Editing a minibinder against ClpS

The target is the ATP-dependent Clp protease adaptor protein ClpS from Actinomycetes.

Target sequence: MTIVWDDPVNLMRYVTFVFQKIFGYSETKANELMLQVHNEGKAVVSAGDRDKMETDVRKLHAAGLWATMQRDT

Starting minibinder: SEFAEFYAKEIMKEAGTEEIAIKLMAKSLKFQLSQLHKLPSSEREDAKNLYINFFFEVATDYFPEDLVELLKKLLNQ

Predicted starting complex, target first:
Amino acid sequence: MTIVWDDPVNLMRYVTFVFQKIFGYSETKANELMLQVHNEGKAVVSAGDRDKMETDVRKLHAAGLWATMQRDT
Amino acid sequence: SEFAEFYAKEIMKEAGTEEIAIKLMAKSLKFQLSQLHKLPSSEREDAKNLYINFFFEVATDYFPEDLVELLKKLLNQ
């Protein structure tokens, strides 16, 4: 699972935009995930095999967001 | 990039001035660098470079050079 974590500088519209662009989500879905980051401190934003999760994490880092991968052991 | 352009617009809305925007950018970048130890050690340098490249792309492309130097100073560069 790919997890995005909250940031002390909260740019809500930017985060929604990033989720739309990286994952192709609707504005509604991207906004729901952004609100989870803001309200709950984190959100699961994608899932897949290891190669997909590594790619997604790198794209999120390149967009200035704090993100980690949780492995399915 | 379209991410850097969008970020620049949003950080200016949040900050109100270019100097405050740079200070907020420094705050976010320092936070993200402080989290790198939570990544596997093989991934830390790549993540560091991606964050630095992103925030300096924003600063260089959308802010005056003296404020790019302020960002460097705030990061101890």

Every structure and outcome here is a computed prediction, and none has been measured in an experiment.

Q: Binder Tyr51, in helix 3, hydrogen-bonds to the target's His61 and Leu65 backbone and lies against its Gly64 and Trp66. Is Y51L a good idea or a bad idea for binding?

A: A good idea: predicted affinity rises, and this variant becomes the parent, the design on which further edits are made. Leu51 gives up the hydrogen bonds but still meets target His61, Gly64 and Trp66. Binder Gln32, Leu36 and Leu39 now reach target Leu65, Trp66 and Thr68, respectively, while binder Phe31 and Lys38 leave Trp66. The smaller side chain may let its neighbors settle more snugly.

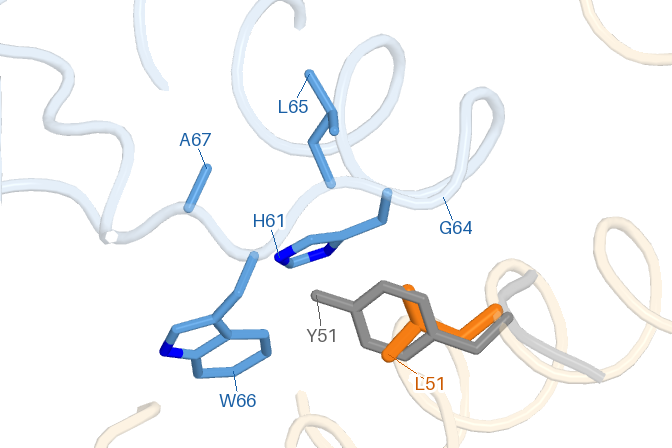
Y51L, with the old side chain in gray, the new one in orange, and target His61, Gly64, Leu65, Trp66 and Ala67 in blue. In every panel, a dashed line is a polar contact in that particular model; the description keeps to bonds found in a majority of the models.

Q: Binder Phe54, in helix 3, covers target Ala62, Ala63 and Gly64. Does F54T improve complementarity at the interface?

A: No, modelled binding worsens, and the parent stays. Thr54 hydrogen-bonds to the target backbone at His61 and Ala62 but no longer reaches Gly64, and binder Ala47, Leu50 and Leu51 also lose some contact. This patch of small residues probably favors a broad ring over a short polar group.

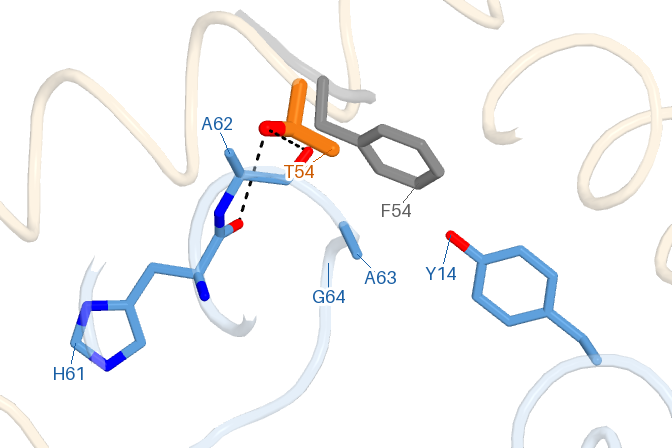
F54T beside target Tyr14 and His61 through Gly64.

Q: Binder Glu10 in helix 1 forms a salt bridge with target Arg13 and touches Leu11 and Tyr14. Binder Phe31 in helix 2 meets target Asp7 and Pro8, and binder Leu50 in helix 3 meets target Arg58, His61 and Ala62. What happens to binding in the E10D/F31H/L50S variant?

A: It is predicted to stay put, so the parent is kept. Asp10 trades the salt bridge for a hydrogen bond to the target's Tyr14 backbone, His31 keeps only Pro8, and Ser50 keeps only His61. Binder Phe3 gains target Ile22. The lost contacts may be minor, or the gains may offset them.

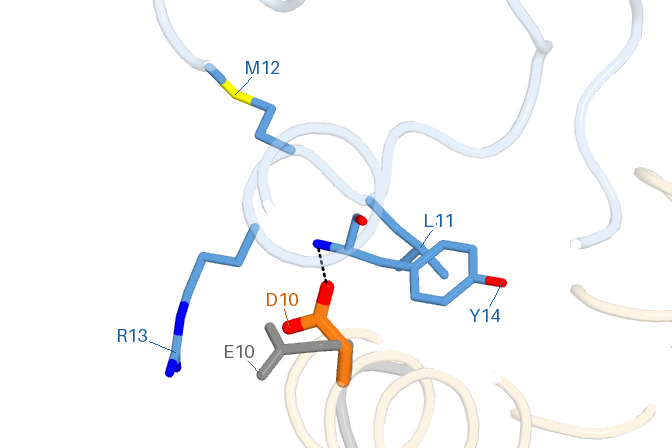
E10D beside target Leu11, Met12, Arg13 and Tyr14.

Q: Binder Lys38, in helix 2, has no lasting contact with the target. Tell me whether the K38Q variant gains or loses affinity.

A: Neither; computed affinity is unchanged, and the edit is dropped. Gln38 hydrogen-bonds to target Trp66, but a bond at the rim may do little more than replace one with water.

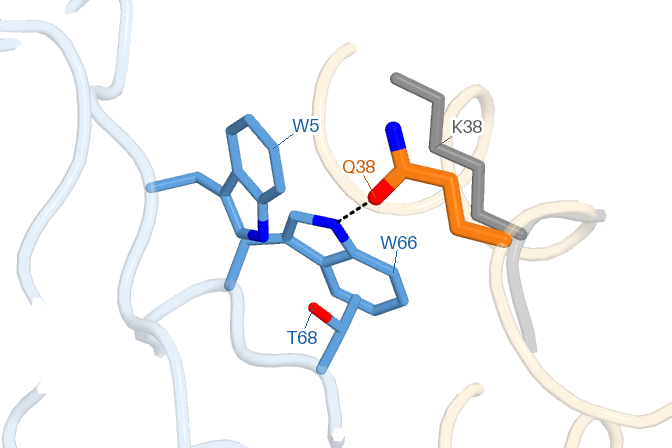
K38Q beside target Trp5, Trp66 and Thr68.

Q: Binder Pro40 sits in a loop and binder Phe56 and Tyr62 in helix 3, none in regular contact with the target. P40A/F56M/Y62F: good idea or bad idea?

A: Neither, really. Predicted binding holds steady, and the parent remains. The replacements do not engage the target either, which probably explains the result.

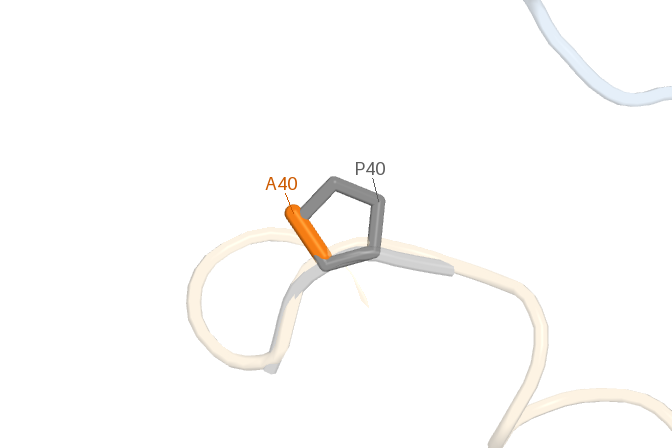
P40A, with no target residue near enough to draw.

Q: Binder Gln35 and Leu36, in helix 2, rest on target Trp66, while binder Leu51 meets target His61, Gly64 and Trp66. Does Q35H/L36M/L51A improve the fit to the target?

A: No, predicted binding worsens, and the variant is set aside. His35 and Met36 still touch Trp66, and binder Phe31 joins them, but Ala51 only grazes His61. Binder Gln32 loses its hydrogen bonds to target Asp7 and the Trp66 backbone, along with its Leu65 contact. A gap left by alanine is a plausible cause, though the edits cannot be separated.

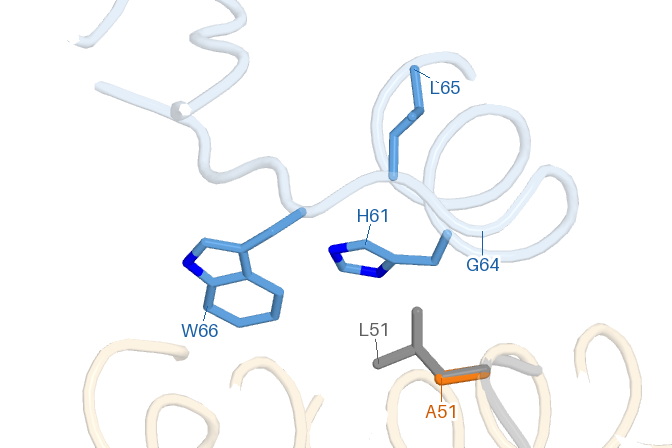
L51A beside target His61, Gly64, Leu65 and Trp66.

Q: Binder Phe6, in helix 1, lies across target Arg13, Tyr14 and Phe17. Binder Phe31 meets target Asp7 and Pro8, and binder Leu51 meets target His61, Gly64 and Trp66. What happens to binding with F6N/F31Q/L51M?

A: It is expected to go down, so the parent stands. Asn6 loses Arg13, Gln31 loses Asp7, and Met51 loses Gly64. Binder Glu10 gives up its salt bridge and binder Gln32 its hold on target Asp7 and Leu65, although binder Phe3 gains target Ile22. Thinner contact across all three helices may be responsible, and no single edit can be blamed.

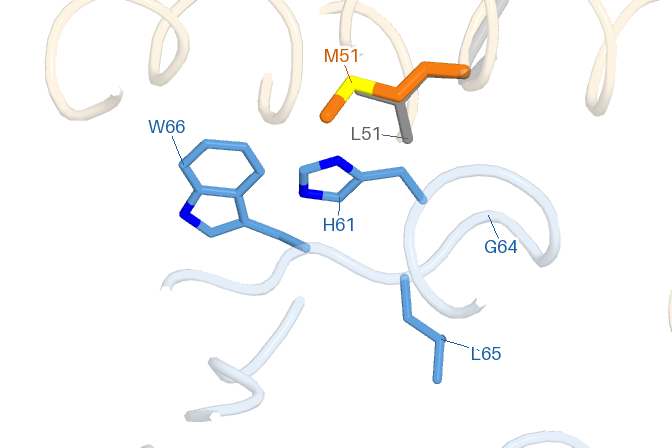
L51M beside target His61, Gly64, Leu65 and Trp66.

Q: Binder Phe31 touches target Asp7 and Pro8, binder Glu43 in helix 3 sits near the like charge of target Glu54, and binder Phe56 is off the interface. Does the F31W/E43Q/F56M variant gain or lose affinity?

A: It gains predicted affinity and becomes the parent. Trp31 spans target Asp6, Asp7, Pro8 and Trp66, while neutral Gln43 just brushes target Arg50, Glu54 and Met69. Met56 stays off the interface, and binder Phe3 picks up target Ile22. The larger ring, relief of charge repulsion or both could explain the gain. F56M seems a less likely source, having already appeared in a neutral variant.

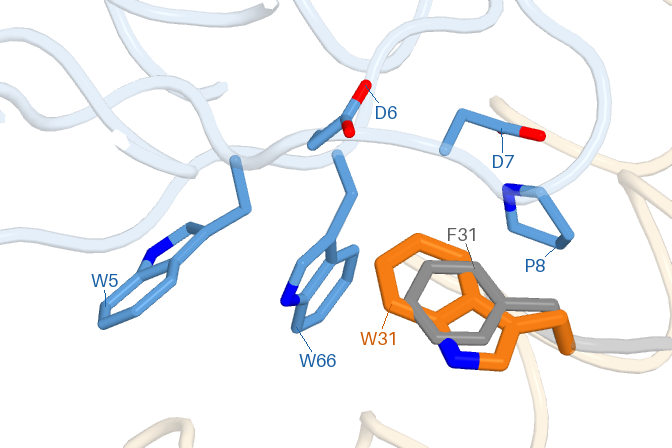
F31W beside target Trp5 through Pro8 and Trp66.

Q: Binder Leu36 leans on target Trp66 from helix 2. Is L36F a good idea or a bad idea for binding?

A: A bad idea; modelled binding drops sharply, and Leu36 stays. Phe36 still touches Trp66, so the contacts do not explain the loss. The rigid ring may be too bulky here.

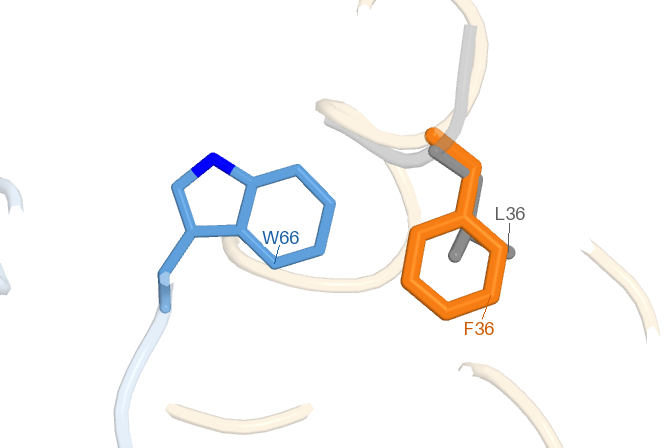
L36F beside target Trp66.

Q: Binder Phe54 lies over target Ala62, Ala63 and Gly64. Does F54Y improve complementarity?

A: No, predicted binding is unchanged, and the parent keeps Phe54. Tyr54 covers the same patch and also touches and hydrogen-bonds to target Tyr14. Taken with the threonine result, this suggests that the ring matters and the hydroxyl adds little.

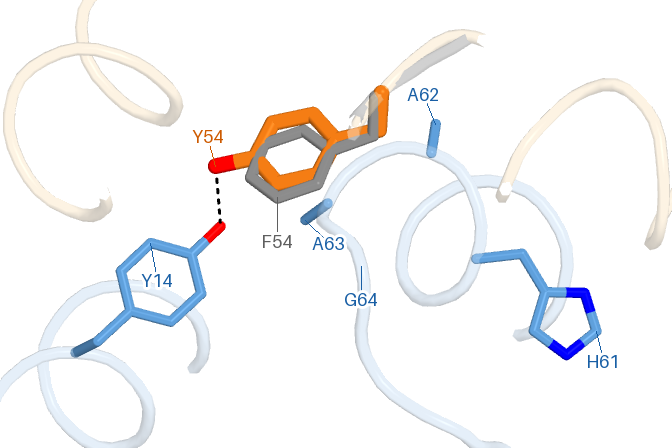
F54Y beside target Tyr14 and His61 through Gly64.

Q: Binder Gln43 makes only glancing contact with target Arg50, Glu54 and Met69. What happens to binding in the Q43Y variant?

A: It likely stays put, according to the prediction, and the edit is not kept. Tyr43 hydrogen-bonds to Arg50 and Glu54 and rests against Glu54 and Met69. The cost of taking water from these charged groups may cancel the benefit.

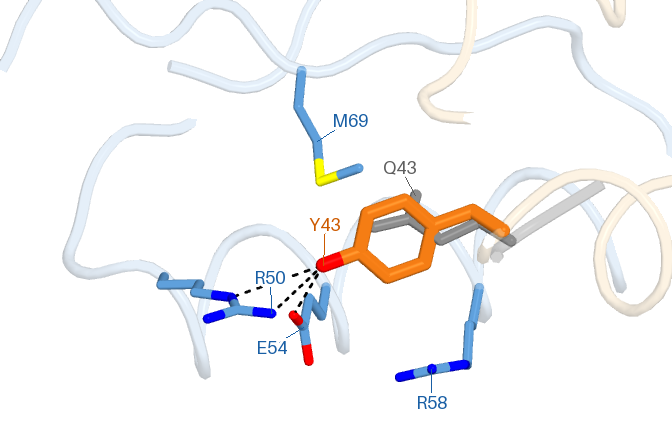
Q43Y beside target Arg50, Glu54, Arg58 and Met69.

Q: Binder Glu57, in helix 3, has no consistent partner on the target. Tell me whether E57K gains or loses affinity.

A: Neither; predicted affinity is unchanged, as is the parent. Lys57 finds no partner either, and binder Phe3 slips off target Ile22. The reversed charge is probably too far from the target to matter.

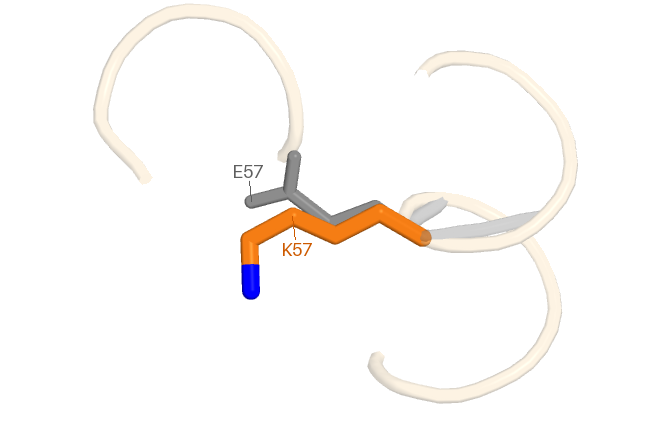
E57K, with no target residue close enough to show.

Q: Binder Glu14, in helix 1, touches target Leu11. E14M: good idea or bad idea?

A: Neither, as computed binding holds steady, and Glu14 remains. Met14 touches the same leucine. The carbon stem of glutamate may already supply what this contact needs.

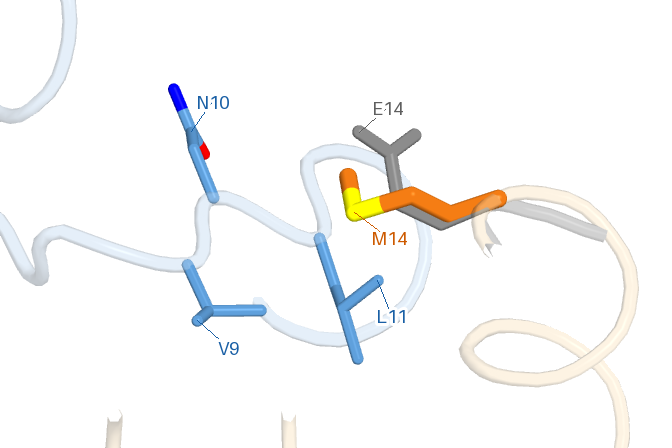
E14M beside target Val9, Asn10 and Leu11.

Q: Binder Gln32, in helix 2, hydrogen-bonds to target Asp7 and the backbone of Gly64 and Trp66, lying along Leu65 and Trp66. Binder Lys38 grazes target Thr68, and binder Asp46 in helix 3 forms a salt bridge with target Arg58. Does Q32K/K38Q/D46E improve complementarity?

A: No, modelled binding is about the same, and the parent is retained. Lys32 forms a salt bridge with Asp7 and keeps the backbone bond to Gly64, but not the one to Trp66. Gln38 hydrogen-bonds to Trp66, Glu46 touches Arg58 without a salt bridge, and binder Trp31 loses Asp7. Lysine seems able to do much of glutamine's bridging, although the edits could be offsetting one another.

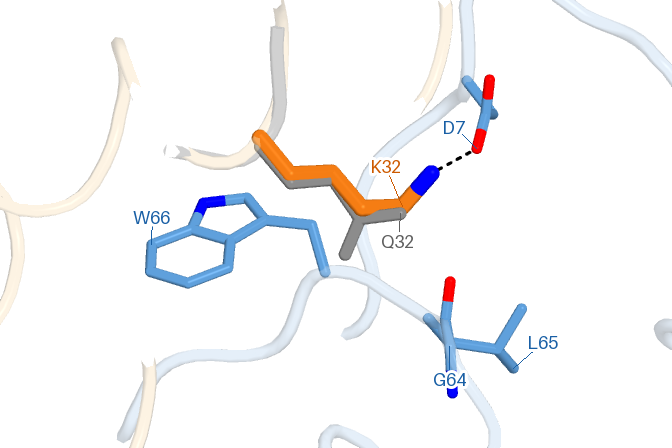
Q32K beside target Asp7, Gly64, Leu65 and Trp66.

Q: Binder Leu36 sits against target Trp66. What happens to binding in the L36P variant?

A: It is predicted to go down, and the edit is discarded. Pro36 scarcely reaches Trp66, and binder Leu39 loses target His61. Proline lacks a backbone amide hydrogen and may distort helix 2. Together with L36F, this suggests that the position needs a helix-friendly side chain of moderate size.

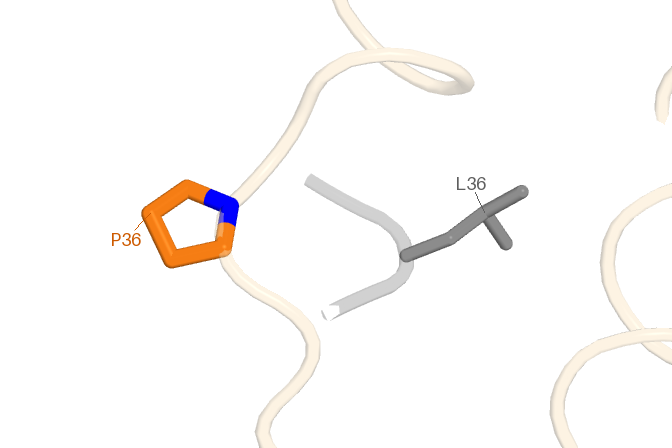
L36P, with the old binder laid onto the new pose and no target residue near enough to draw.

Q: Binder Asp46 pairs its charge with target Arg58. Does D46E alone gain or lose affinity?

A: Neither; expected affinity is unchanged, and Asp46 stays. Glu46 keeps the salt bridge and also lies against Arg58, whose flexible side chain can probably accommodate either acid.

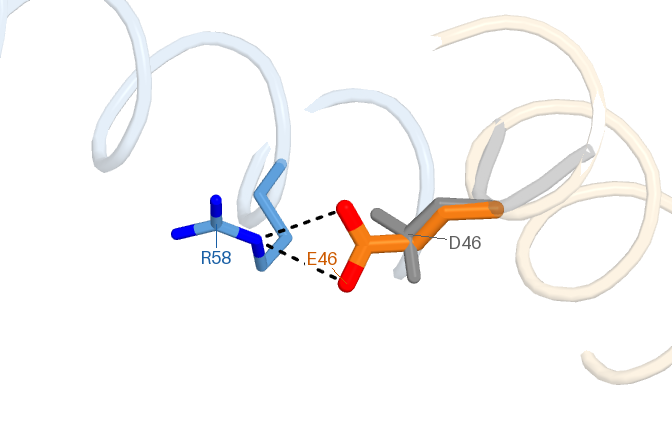
D46E beside target Arg58.

Q: In helix 1, binder Tyr7 touches target Leu11 and Tyr14, and binder Glu10 touches target Tyr14 and forms a salt bridge with Arg13. Binder Gln43 skims target Arg50, Glu54 and Met69. Is Y7P/E10W/Q43W a good idea or a bad idea?

A: A bad idea; predicted binding falls steeply, and the parent stands. The variant cannot be placed reliably on the target, so its contacts are unknown. Proline may disrupt helix 1 while removing an aromatic contact, but either tryptophan could also contribute.

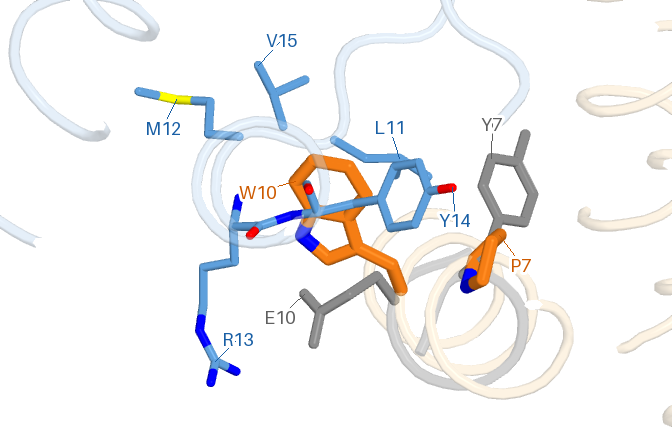
E10W and Y7P, with the variant laid onto the parent's pose, beside target Leu11 through Val15.

Q: Binder Glu10 meets target Arg13 and Tyr14, binder Gln32 links target Asp7 to the backbone of Gly64 and Trp66, and binder Phe54 covers target Ala62 through Gly64. Does E10W/Q32I/F54I improve complementarity?

A: No, computed binding is far worse, and the edits are dropped. Trp10 touches Arg13 and Tyr14 without the salt bridge, Ile32 retains only a nonpolar contact with Trp66, and Ile54 misses Gly64. Binder Phe6 and the like-charged binder Lys13 part from target Arg13, and binder Leu39 from target His61. Losing the hydrogen bonds at 32 and the ring at 54 plausibly matters most, though this variant isolates neither.

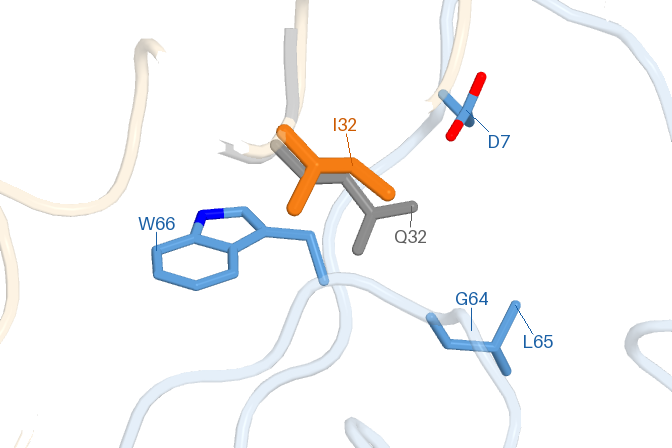
Q32I beside target Asp7, Gly64, Leu65 and Trp66.

Q: Binder Lys27, in helix 2, touches target Val9. What happens to binding with K27I?

A: It is predicted to stay level, so Lys27 remains. Ile27 reaches target Pro8 as well as Val9, while binder Phe6 loses target Arg13. The added nonpolar contact may be too small to register.

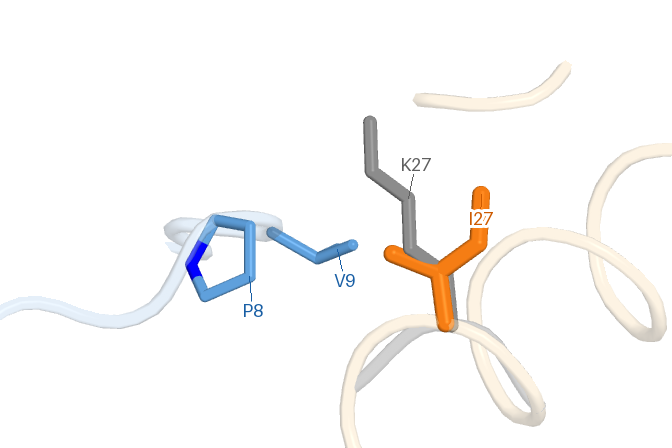
K27I beside target Pro8 and Val9.

The best design overall carries F31W/E43Q/Y51L/F56M. It is predicted to bind far better than the start, and its interface is modelled with confidence.

Final sequence: SEFAEFYAKEIMKEAGTEEIAIKLMAKSLKWQLSQLHKLPSSQREDAKNLLINFFMEVATDYFPEDLVELLKKLLNQ

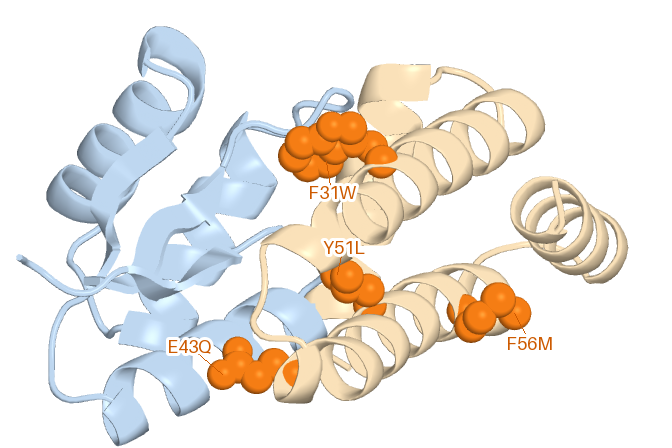
The final complex, with the target in pale blue, the binder in pale orange and the side chains that differ from the start as orange spheres.

The predictions favor a binder that fits closely over the target's His61 to Trp66 stretch and ties it to the Asp6 to Val9 loop. On the binder, that means leucine at 36 and 51, phenylalanine or tyrosine at 54, and a long hydrogen-bond donor at 32, where glutamine serves and lysine appears tolerated. Tryptophan at 31 and an uncharged residue at 43 are favored together, with their separate shares unknown.

Binder Phe3, Phe6 and Tyr7 supply an aromatic face for the target surface around Tyr14 and Phe17, although none is tested alone. Binder acids at 2, 10 and 46 pair with target Lys21, Arg13 and Arg58, but the latter two salt bridges can each disappear in variants whose predicted binding holds.

The predictions disfavor phenylalanine or proline at binder position 36 and threonine at 54. With less certainty, because the edits come in groups, they also disfavor proline at 7, isoleucine at 32 or 54, and alanine or methionine at 51. Extra hydrogen bonds from 38, 43 or 54 bring no predicted gain, so side chains of suitable size and shape at the center appear more valuable than added polar contacts around it.